The target, the FKBP-type PPIase domain of trigger factor from Rhodopseudomonas palustris: GDRVTVSFKGTIDGVAFDGGTGEDIPVVIGSASFIPGFEDQLVGIAVGETRTIKVTFPANYASETLAGKPAEFETTATKLEAPQET

The starting antibody Fv: VH: EVQLVQSGAEVKKPGESLKISCKGSGYTFTNYYIGWVRQMPGKGLEWMGDILPGSGYTTYSEKFKVQVTISADKSISTAYLQWSSLKASDTAMYYCARDLGKTLYEDDDEYYYWGQGTLVTVSS VL: DIVMTQTPLSLSVTPGQPASISCRSSQSLIYLFGITLLHWYLQKPGQSPQLLIYKVSNRASGVPDRFSGSGSGTDFTLKISRVEAEDVGVYYCSQADPASVTFGQGTKVEIK

Structure prediction before any mutation:
């Protein structure tokens, strides 16, 4: 349930692709907002830590050039936020 | 199948508090954002903020950040919008909506659902 | 903050004729994973908004194929190939990112 702000650079077969780079993007772990497997690999990440996140774009992905492709994201956490409840 | 049902219309006086509700059904309530949208009489749509009920994490528009509180009770699949002290300028229609288009993946499901609206009238 | 500007703000169309609505953002919209989170909604008189087009060009379920969306960067367009009486209402574009949502001012479409 934590919110993690990340910056990342994505590659397919070692080649950067358009739309694969994000800067200071908020991700809520468990939100299902990102491609499957992306959020799960952020569990336990510390601020300043960089991870290589490996995912495969779904076969039915909107972009035909990305659909079904395995990708790697060099991802750095820049901020961590705990859940809030009222 | 998926429904967002909002509480009924309210007639209030300036200075009174108010909490309106949005109950979600037909889906896993905790997994999707619920956003709140204001529409003043004769005006367009304004995003106020949203909440991810599973974590309680909230995001507010800067305009509304100090004016309202957004919350959820996941045990009854309900999101809330509340004011501690209403003003006449708060007179508007208020909609809740599931996931105002913040997801970065393709999905066959139509998850952009809106509640029916709650009309709030604030007058002396 | 991103400002979404629609043009025109009001449109009076002869039935059966095409219509086009422009939505421009004050800065390039986020493009991630091949997706831009730009959407179009229709609010018919007395109703809640309803989704028409999501992620630039995808029609929502039940939306007739006379509606189409296109664009990239800062410039996006909704087109109606043949306007029908049921198409009257206010059309809104919106942009989203993980932290915010912004709507355009709306375009009122009427039949003349």

The site has an aromatic patch (Phe8, Phe34, Phe57, Tyr61, Phe73), a neighboring loop around Ser33, and a flank where Val28 lies near charged Arg3 and Glu81. Antibody residues are marked HC or LC for heavy or light chain and numbered sequentially along each; unmarked residues are the target's. All structures here, and each mutation's effect on binding, are computed rather than measured.

## LC L32R and LC F33S

Predicted affinity falls sharply from the starting design, our first baseline. These CDR-L1 positions normally bring leucine against Phe8 and Ile25 and phenylalanine into the aromatic patch. The mutant cannot be placed reliably, but a charge and a small polar group probably suit this greasy surface poorly.

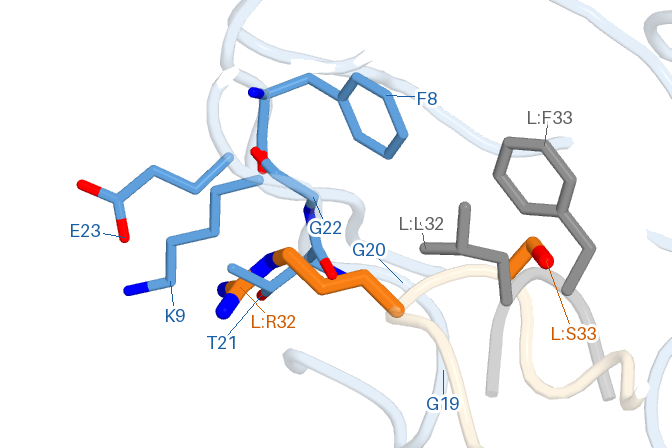
LC L32R and LC F33S overlaid on the baseline pose near Phe8 and Gly19, with old side chains gray, new ones orange and target residues blue. Each close-up shows one of several predicted models, with close polar atoms joined by dashes; some don't hold up in repeat predictions, and the text doesn't count them.

## LC A99H

This CDR-L3 mutation leaves predicted affinity about the same. Alanine only grazes Arg3 and Pro26, and histidine, despite its size, merely brushes Pro26.

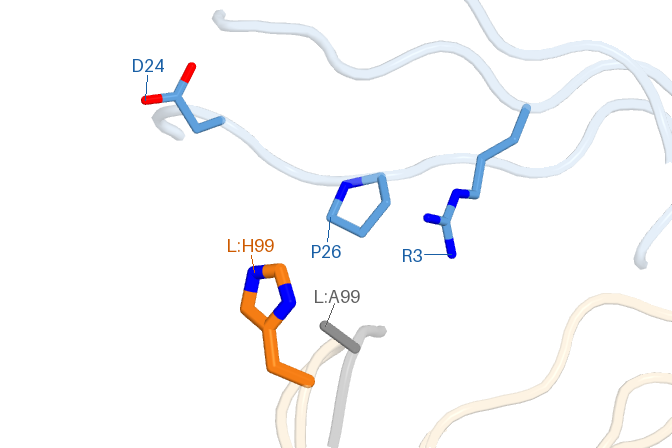
LC A99H with Arg3, Asp24 and Pro26.

## HC S55N

Asparagine in this CDR-H2 position is expected to make little difference. Serine rests against Gly1 and Pro83, while its replacement skims Gly1, Ile29 and Gly30, suggesting that the original contacts contribute little.

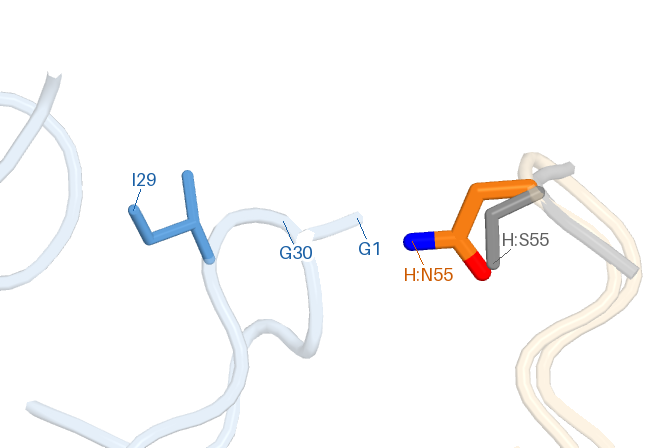
HC S55N near Gly1, Ile29 and Gly30, with the old binder overlaid on the new pose.

## LC Y31H

The modelled interaction holds steady. The CDR-L1 tyrosine lies against Asp18 and Gly19, whereas histidine hydrogen-bonds to Asp18, apparently an even trade.

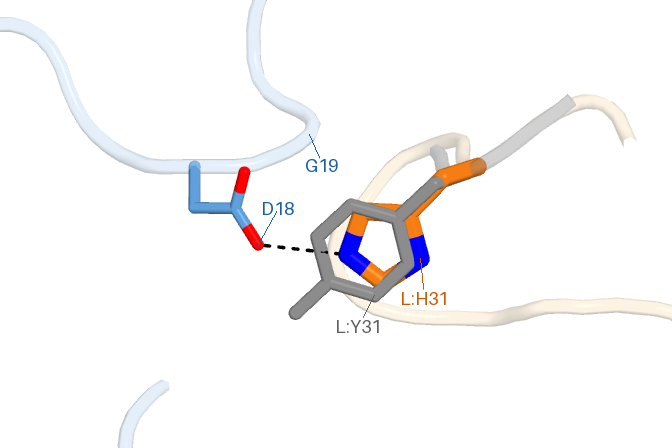
LC Y31H beside Asp18 and Gly19.

## HC L52I and HC L104T

Together these leave predicted affinity level. In CDR-H2, isoleucine keeps leucine's contacts with Val28 and Ser31. In CDR-H3, threonine gives up Phe34 but adds a hydrogen bond to the Ser33 backbone, and the main-chain bonds to Ser33 and Tyr61 survive.

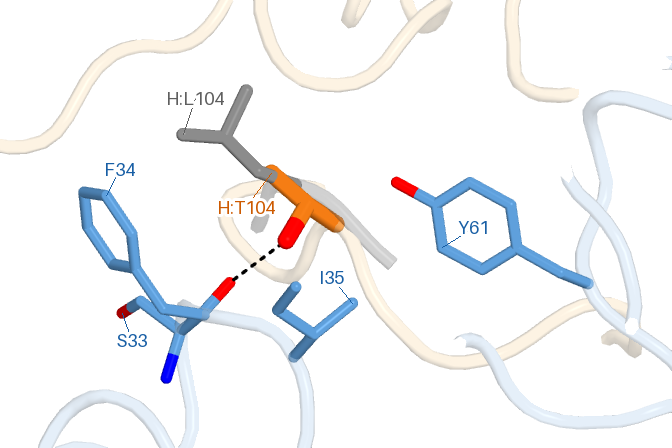
HC L104T with Ser33, Phe34 and Tyr61.

## HC T103Y and LC Y31N

This pair is predicted to destabilize the complex severely. It adds a large ring where CDR-H3 only skirts Ala32 and Ser33, and removes the one lying on Asp18 and Gly19. With no dependable structure for the mutant, neither mutation can be singled out.

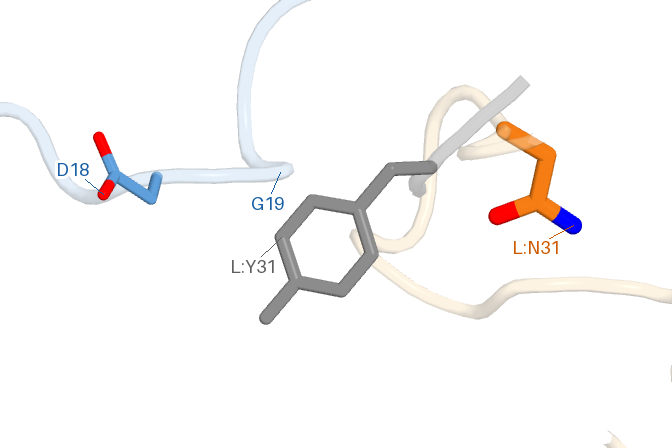
LC Y31N overlaid on the baseline pose beside Asp18 and Gly19.

## HC T103F

Predicted affinity barely moves. Phenylalanine settles against Ala32, while HC Tyr105 loses its packing there. A ring evidently fits, so bulk at this position alone is unlikely to explain the previous mutant.

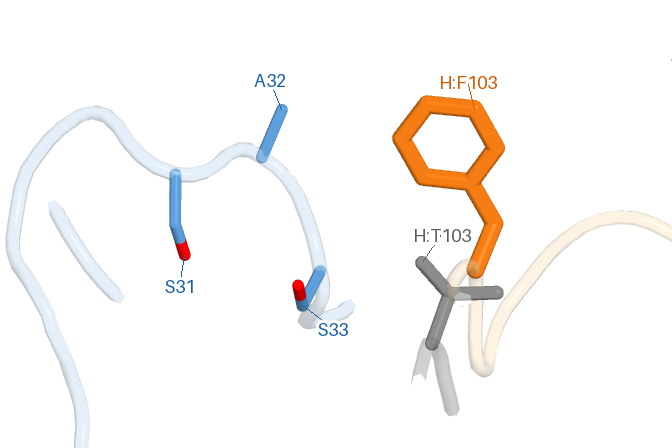
HC T103F with Ser31, Ala32 and Ser33.

## LC L32Y

The modelled interaction is about as strong as before. Tyrosine keeps leucine's contact with Ile25 but loses Phe8, and neighboring LC Phe33 shifts its packing from Tyr61 to Ile35. The patch seems to accommodate another largely hydrophobic side chain.

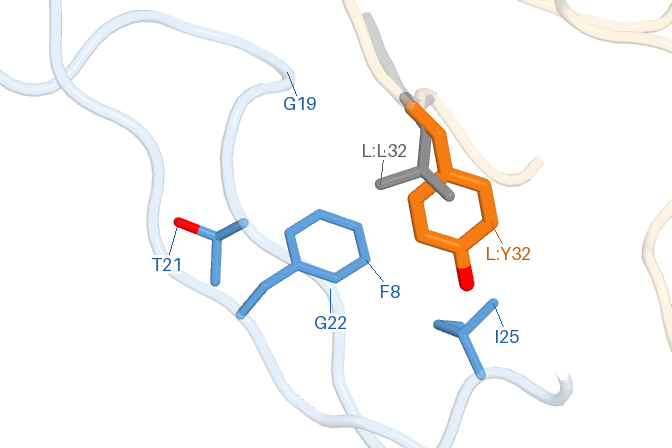
LC L32Y near Phe8 and Ile25.

## HC T58S

Removing this CDR-H2 methyl group is expected neither to help nor to hurt. Threonine scarcely reaches Gln84, and serine makes only glancing contact with Gln84 and Thr86.

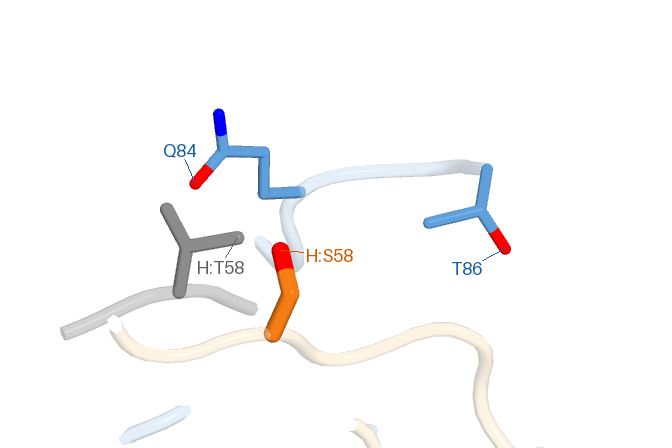
HC T58S with Gln84 and Thr86.

## HC Y105L and LC Y31G

Predicted affinity is essentially unchanged, although two rings disappear. In CDR-H3, leucine retains Ser33 and Phe34 but loses Ala32, Ile35 and Tyr61; the LC glycine hardly meets Gly19. New hydrogen bonds from CDR-H2 to the backbones of Gly1 and Gln84 may compensate.

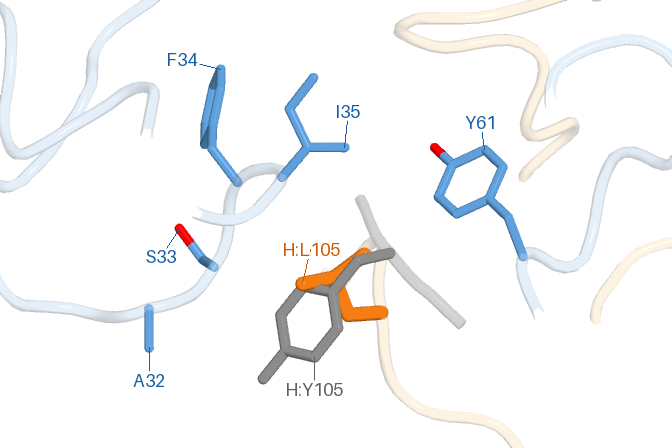
HC Y105L with Ala32, Ser33, Phe34, Ile35 and Tyr61.

## HC Y57D

This mutant matches the baseline in predicted affinity. The CDR-H2 tyrosine hydrogen-bonds to Arg3 and Glu81; aspartate instead forms a salt bridge with Arg3 and still touches Val28. The charge pairing plausibly offsets the lost bonds.

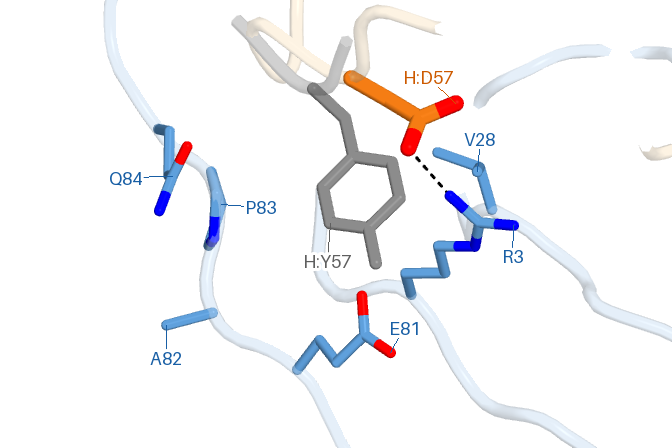
HC Y57D with Arg3, Val28 and Glu81.

## HC L104Y

Predicted affinity rises, and this mutant replaces the starting design as the baseline. Tyrosine preserves the main-chain hydrogen bonds to Ser33 and Tyr61 but loses leucine's contact with Phe34, which LC Leu32 picks up. Elsewhere, HC Tyr57 lets go of Arg3. These contacts do not readily explain the gain.

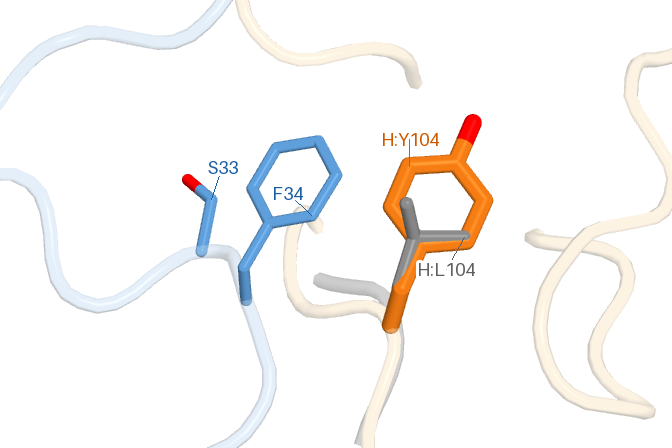
HC L104Y beside Ser33 and Phe34.

## HC Y33R and HC Y104A

The modelled interaction gets weaker, so the baseline stays. In CDR-H1, arginine exchanges tyrosine's packing against Ser31 for a hydrogen bond to Ser33. Alanine keeps the backbone bond to Ser33 but lacks the one to Tyr61. Losing either ring could be responsible.

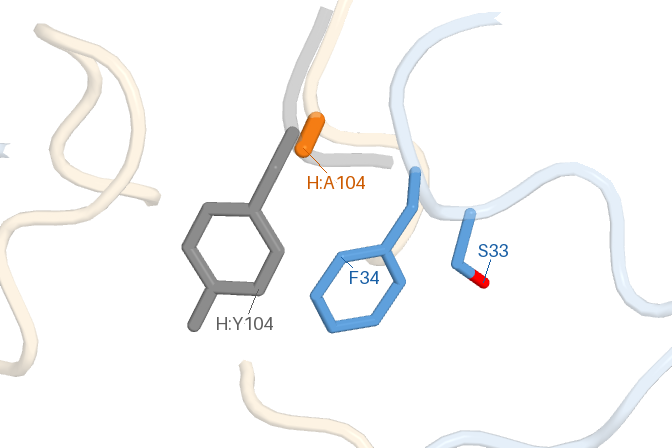
HC Y104A beside Ser33 and Phe34.

## HC E106D and LC I35P

Here predicted affinity decreases steeply, and the mutant's position on the target is uncertain. In the baseline, the CDR-H3 glutamate only brushes Asn60 and Ala62, while the CDR-L1 isoleucine leans on Tyr61. Proline might distort the loop carrying LC Phe33, though the shorter acid could also matter.

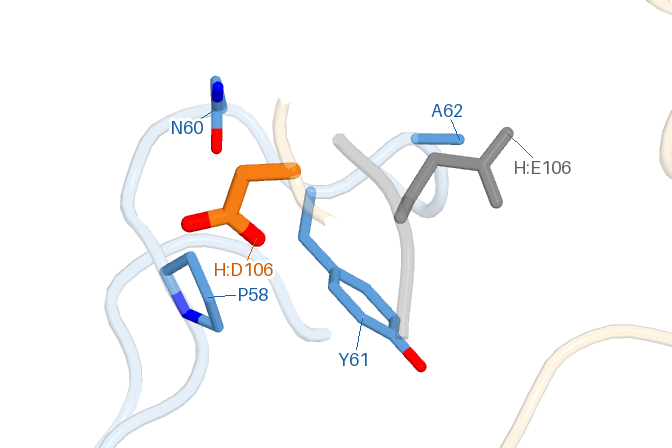
HC E106D overlaid on the baseline pose near Asn60, Tyr61 and Ala62.

## HC Y57F

Dropping the hydroxyl is predicted to stabilize the complex, and the mutation joins the baseline. Tyrosine by now rests only on Val28, whereas phenylalanine lies against Arg3, Val28, Glu81, Ala82 and Pro83. Nearby, HC Thr58 and HC Thr59 gain hydrogen bonds to Gln84 and Arg3, respectively. Without a polar tip to satisfy, the ring can probably sit more snugly.

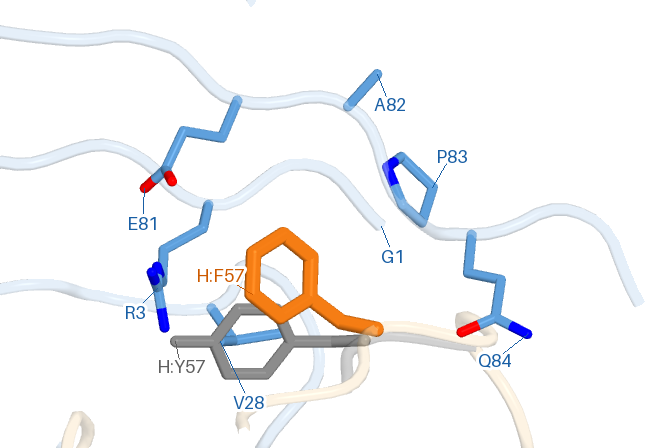
HC Y57F with Arg3, Val28 and Glu81 through Gln84, the old binder overlaid on the new pose.

## HC Y105W and LC I30L

The modelled interaction gets stronger, and both mutations are carried forward. Tryptophan keeps tyrosine's contacts with Pro36, Pro58 and Tyr61 while releasing Phe34 and Ile35. In CDR-L1, leucine sits against Ile25, which isoleucine only grazes. LC Phe33 also reaches Phe38, and LC Pro98 meets Phe34. A broad indole suits proline and aromatic neighbors, but either mutation, or both, could underlie the gain.

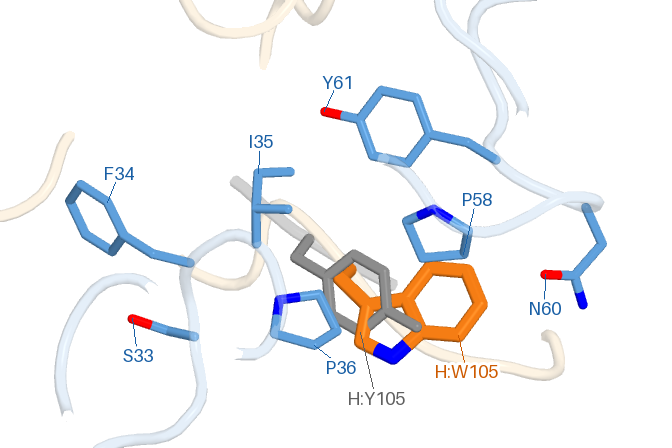
HC Y105W with Phe34, Pro36, Pro58 and Tyr61.

## HC F57D

This time aspartate is expected to hurt, and phenylalanine stays. The Arg3 salt bridge forms again and Val28 remains in contact, but Glu81, Ala82 and Pro83 are lost. Aspartate can stand in for tyrosine, yet its charge apparently cannot replace phenylalanine's wider packing.

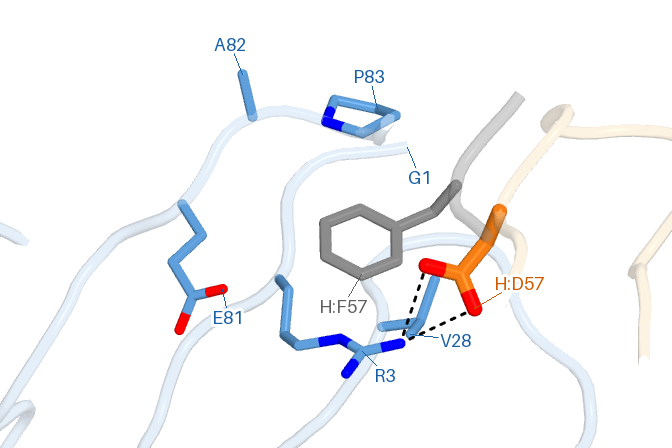
HC F57D with Arg3, Val28, Glu81, Ala82 and Pro83.

## HC S55Y

Predicted affinity falls. Serine touches just Gly1, and tyrosine adds Val28, Pro83 and a backbone hydrogen bond with Gln84. However, HC Tyr33 loses Ser31 and LC Leu30 loses Ile25, so making room for the ring may shift the antibody at a cost elsewhere.

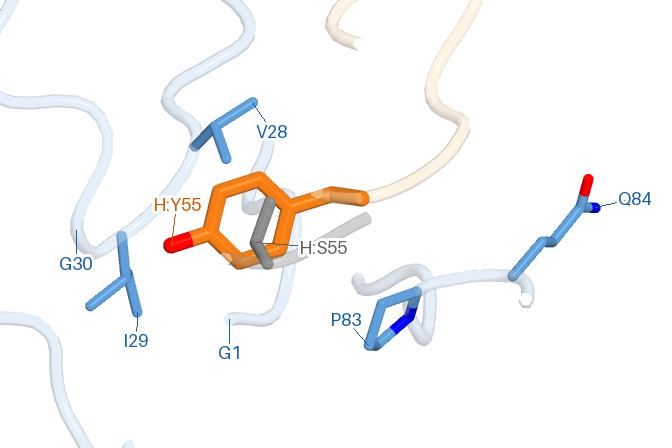
HC S55Y with Gly1, Val28, Pro83 and Gln84.

## What this target wants

The best design carries HC L104Y, HC Y57F, HC Y105W and LC I30L, and its predicted affinity is far higher than the starting design's.

Its sequence: VH: EVQLVQSGAEVKKPGESLKISCKGSGYTFTNYYIGWVRQMPGKGLEWMGDILPGSGFTTYSEKFKVQVTISADKSISTAYLQWSSLKASDTAMYYCARDLGKTYWEDDDEYYYWGQGTLVTVSS VL: DIVMTQTPLSLSVTPGQPASISCRSSQSLLYLFGITLLHWYLQKPGQSPQLLIYKVSNRASGVPDRFSGSGSGTDFTLKISRVEAEDVGVYYCSQADPASVTFGQGTKVEIK

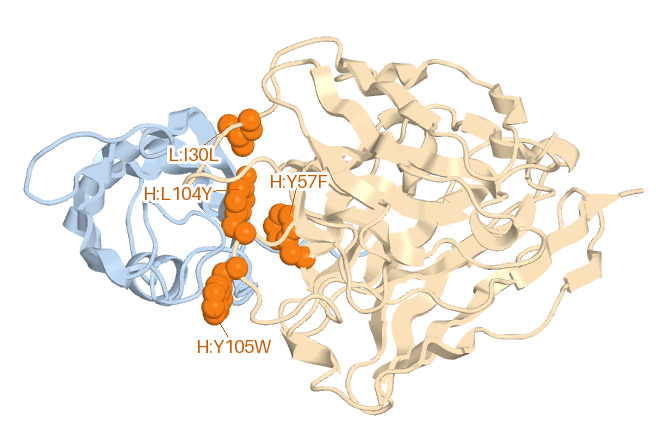
The whole final complex, with the target pale blue, the binder pale orange and side chains that differ from the start as orange spheres.

The predictions favor a hydrophobic CDR-L1, with LC Phe33 in the aromatic patch and LC Leu30 and LC Leu32 against Ile25. In CDR-H3 they favor HC Tyr104, its backbone bonded to Ser33, and HC Trp105 against Pro36, Pro58 and Tyr61, although the tryptophan's benefit is seen only alongside LC Leu30. On the Val28 flank, HC Phe57 is preferred to tyrosine or aspartate despite the nearby charges, and HC position 55 is best kept small.

The combinations to avoid most are LC L32R with LC F33S, HC T103Y with LC Y31N, and HC E106D with LC I35P; HC Y33R with HC Y104A is also expected to hurt. At lightly engaged positions such as LC Ala99 and HC Thr58, the mutations tried make little predicted difference.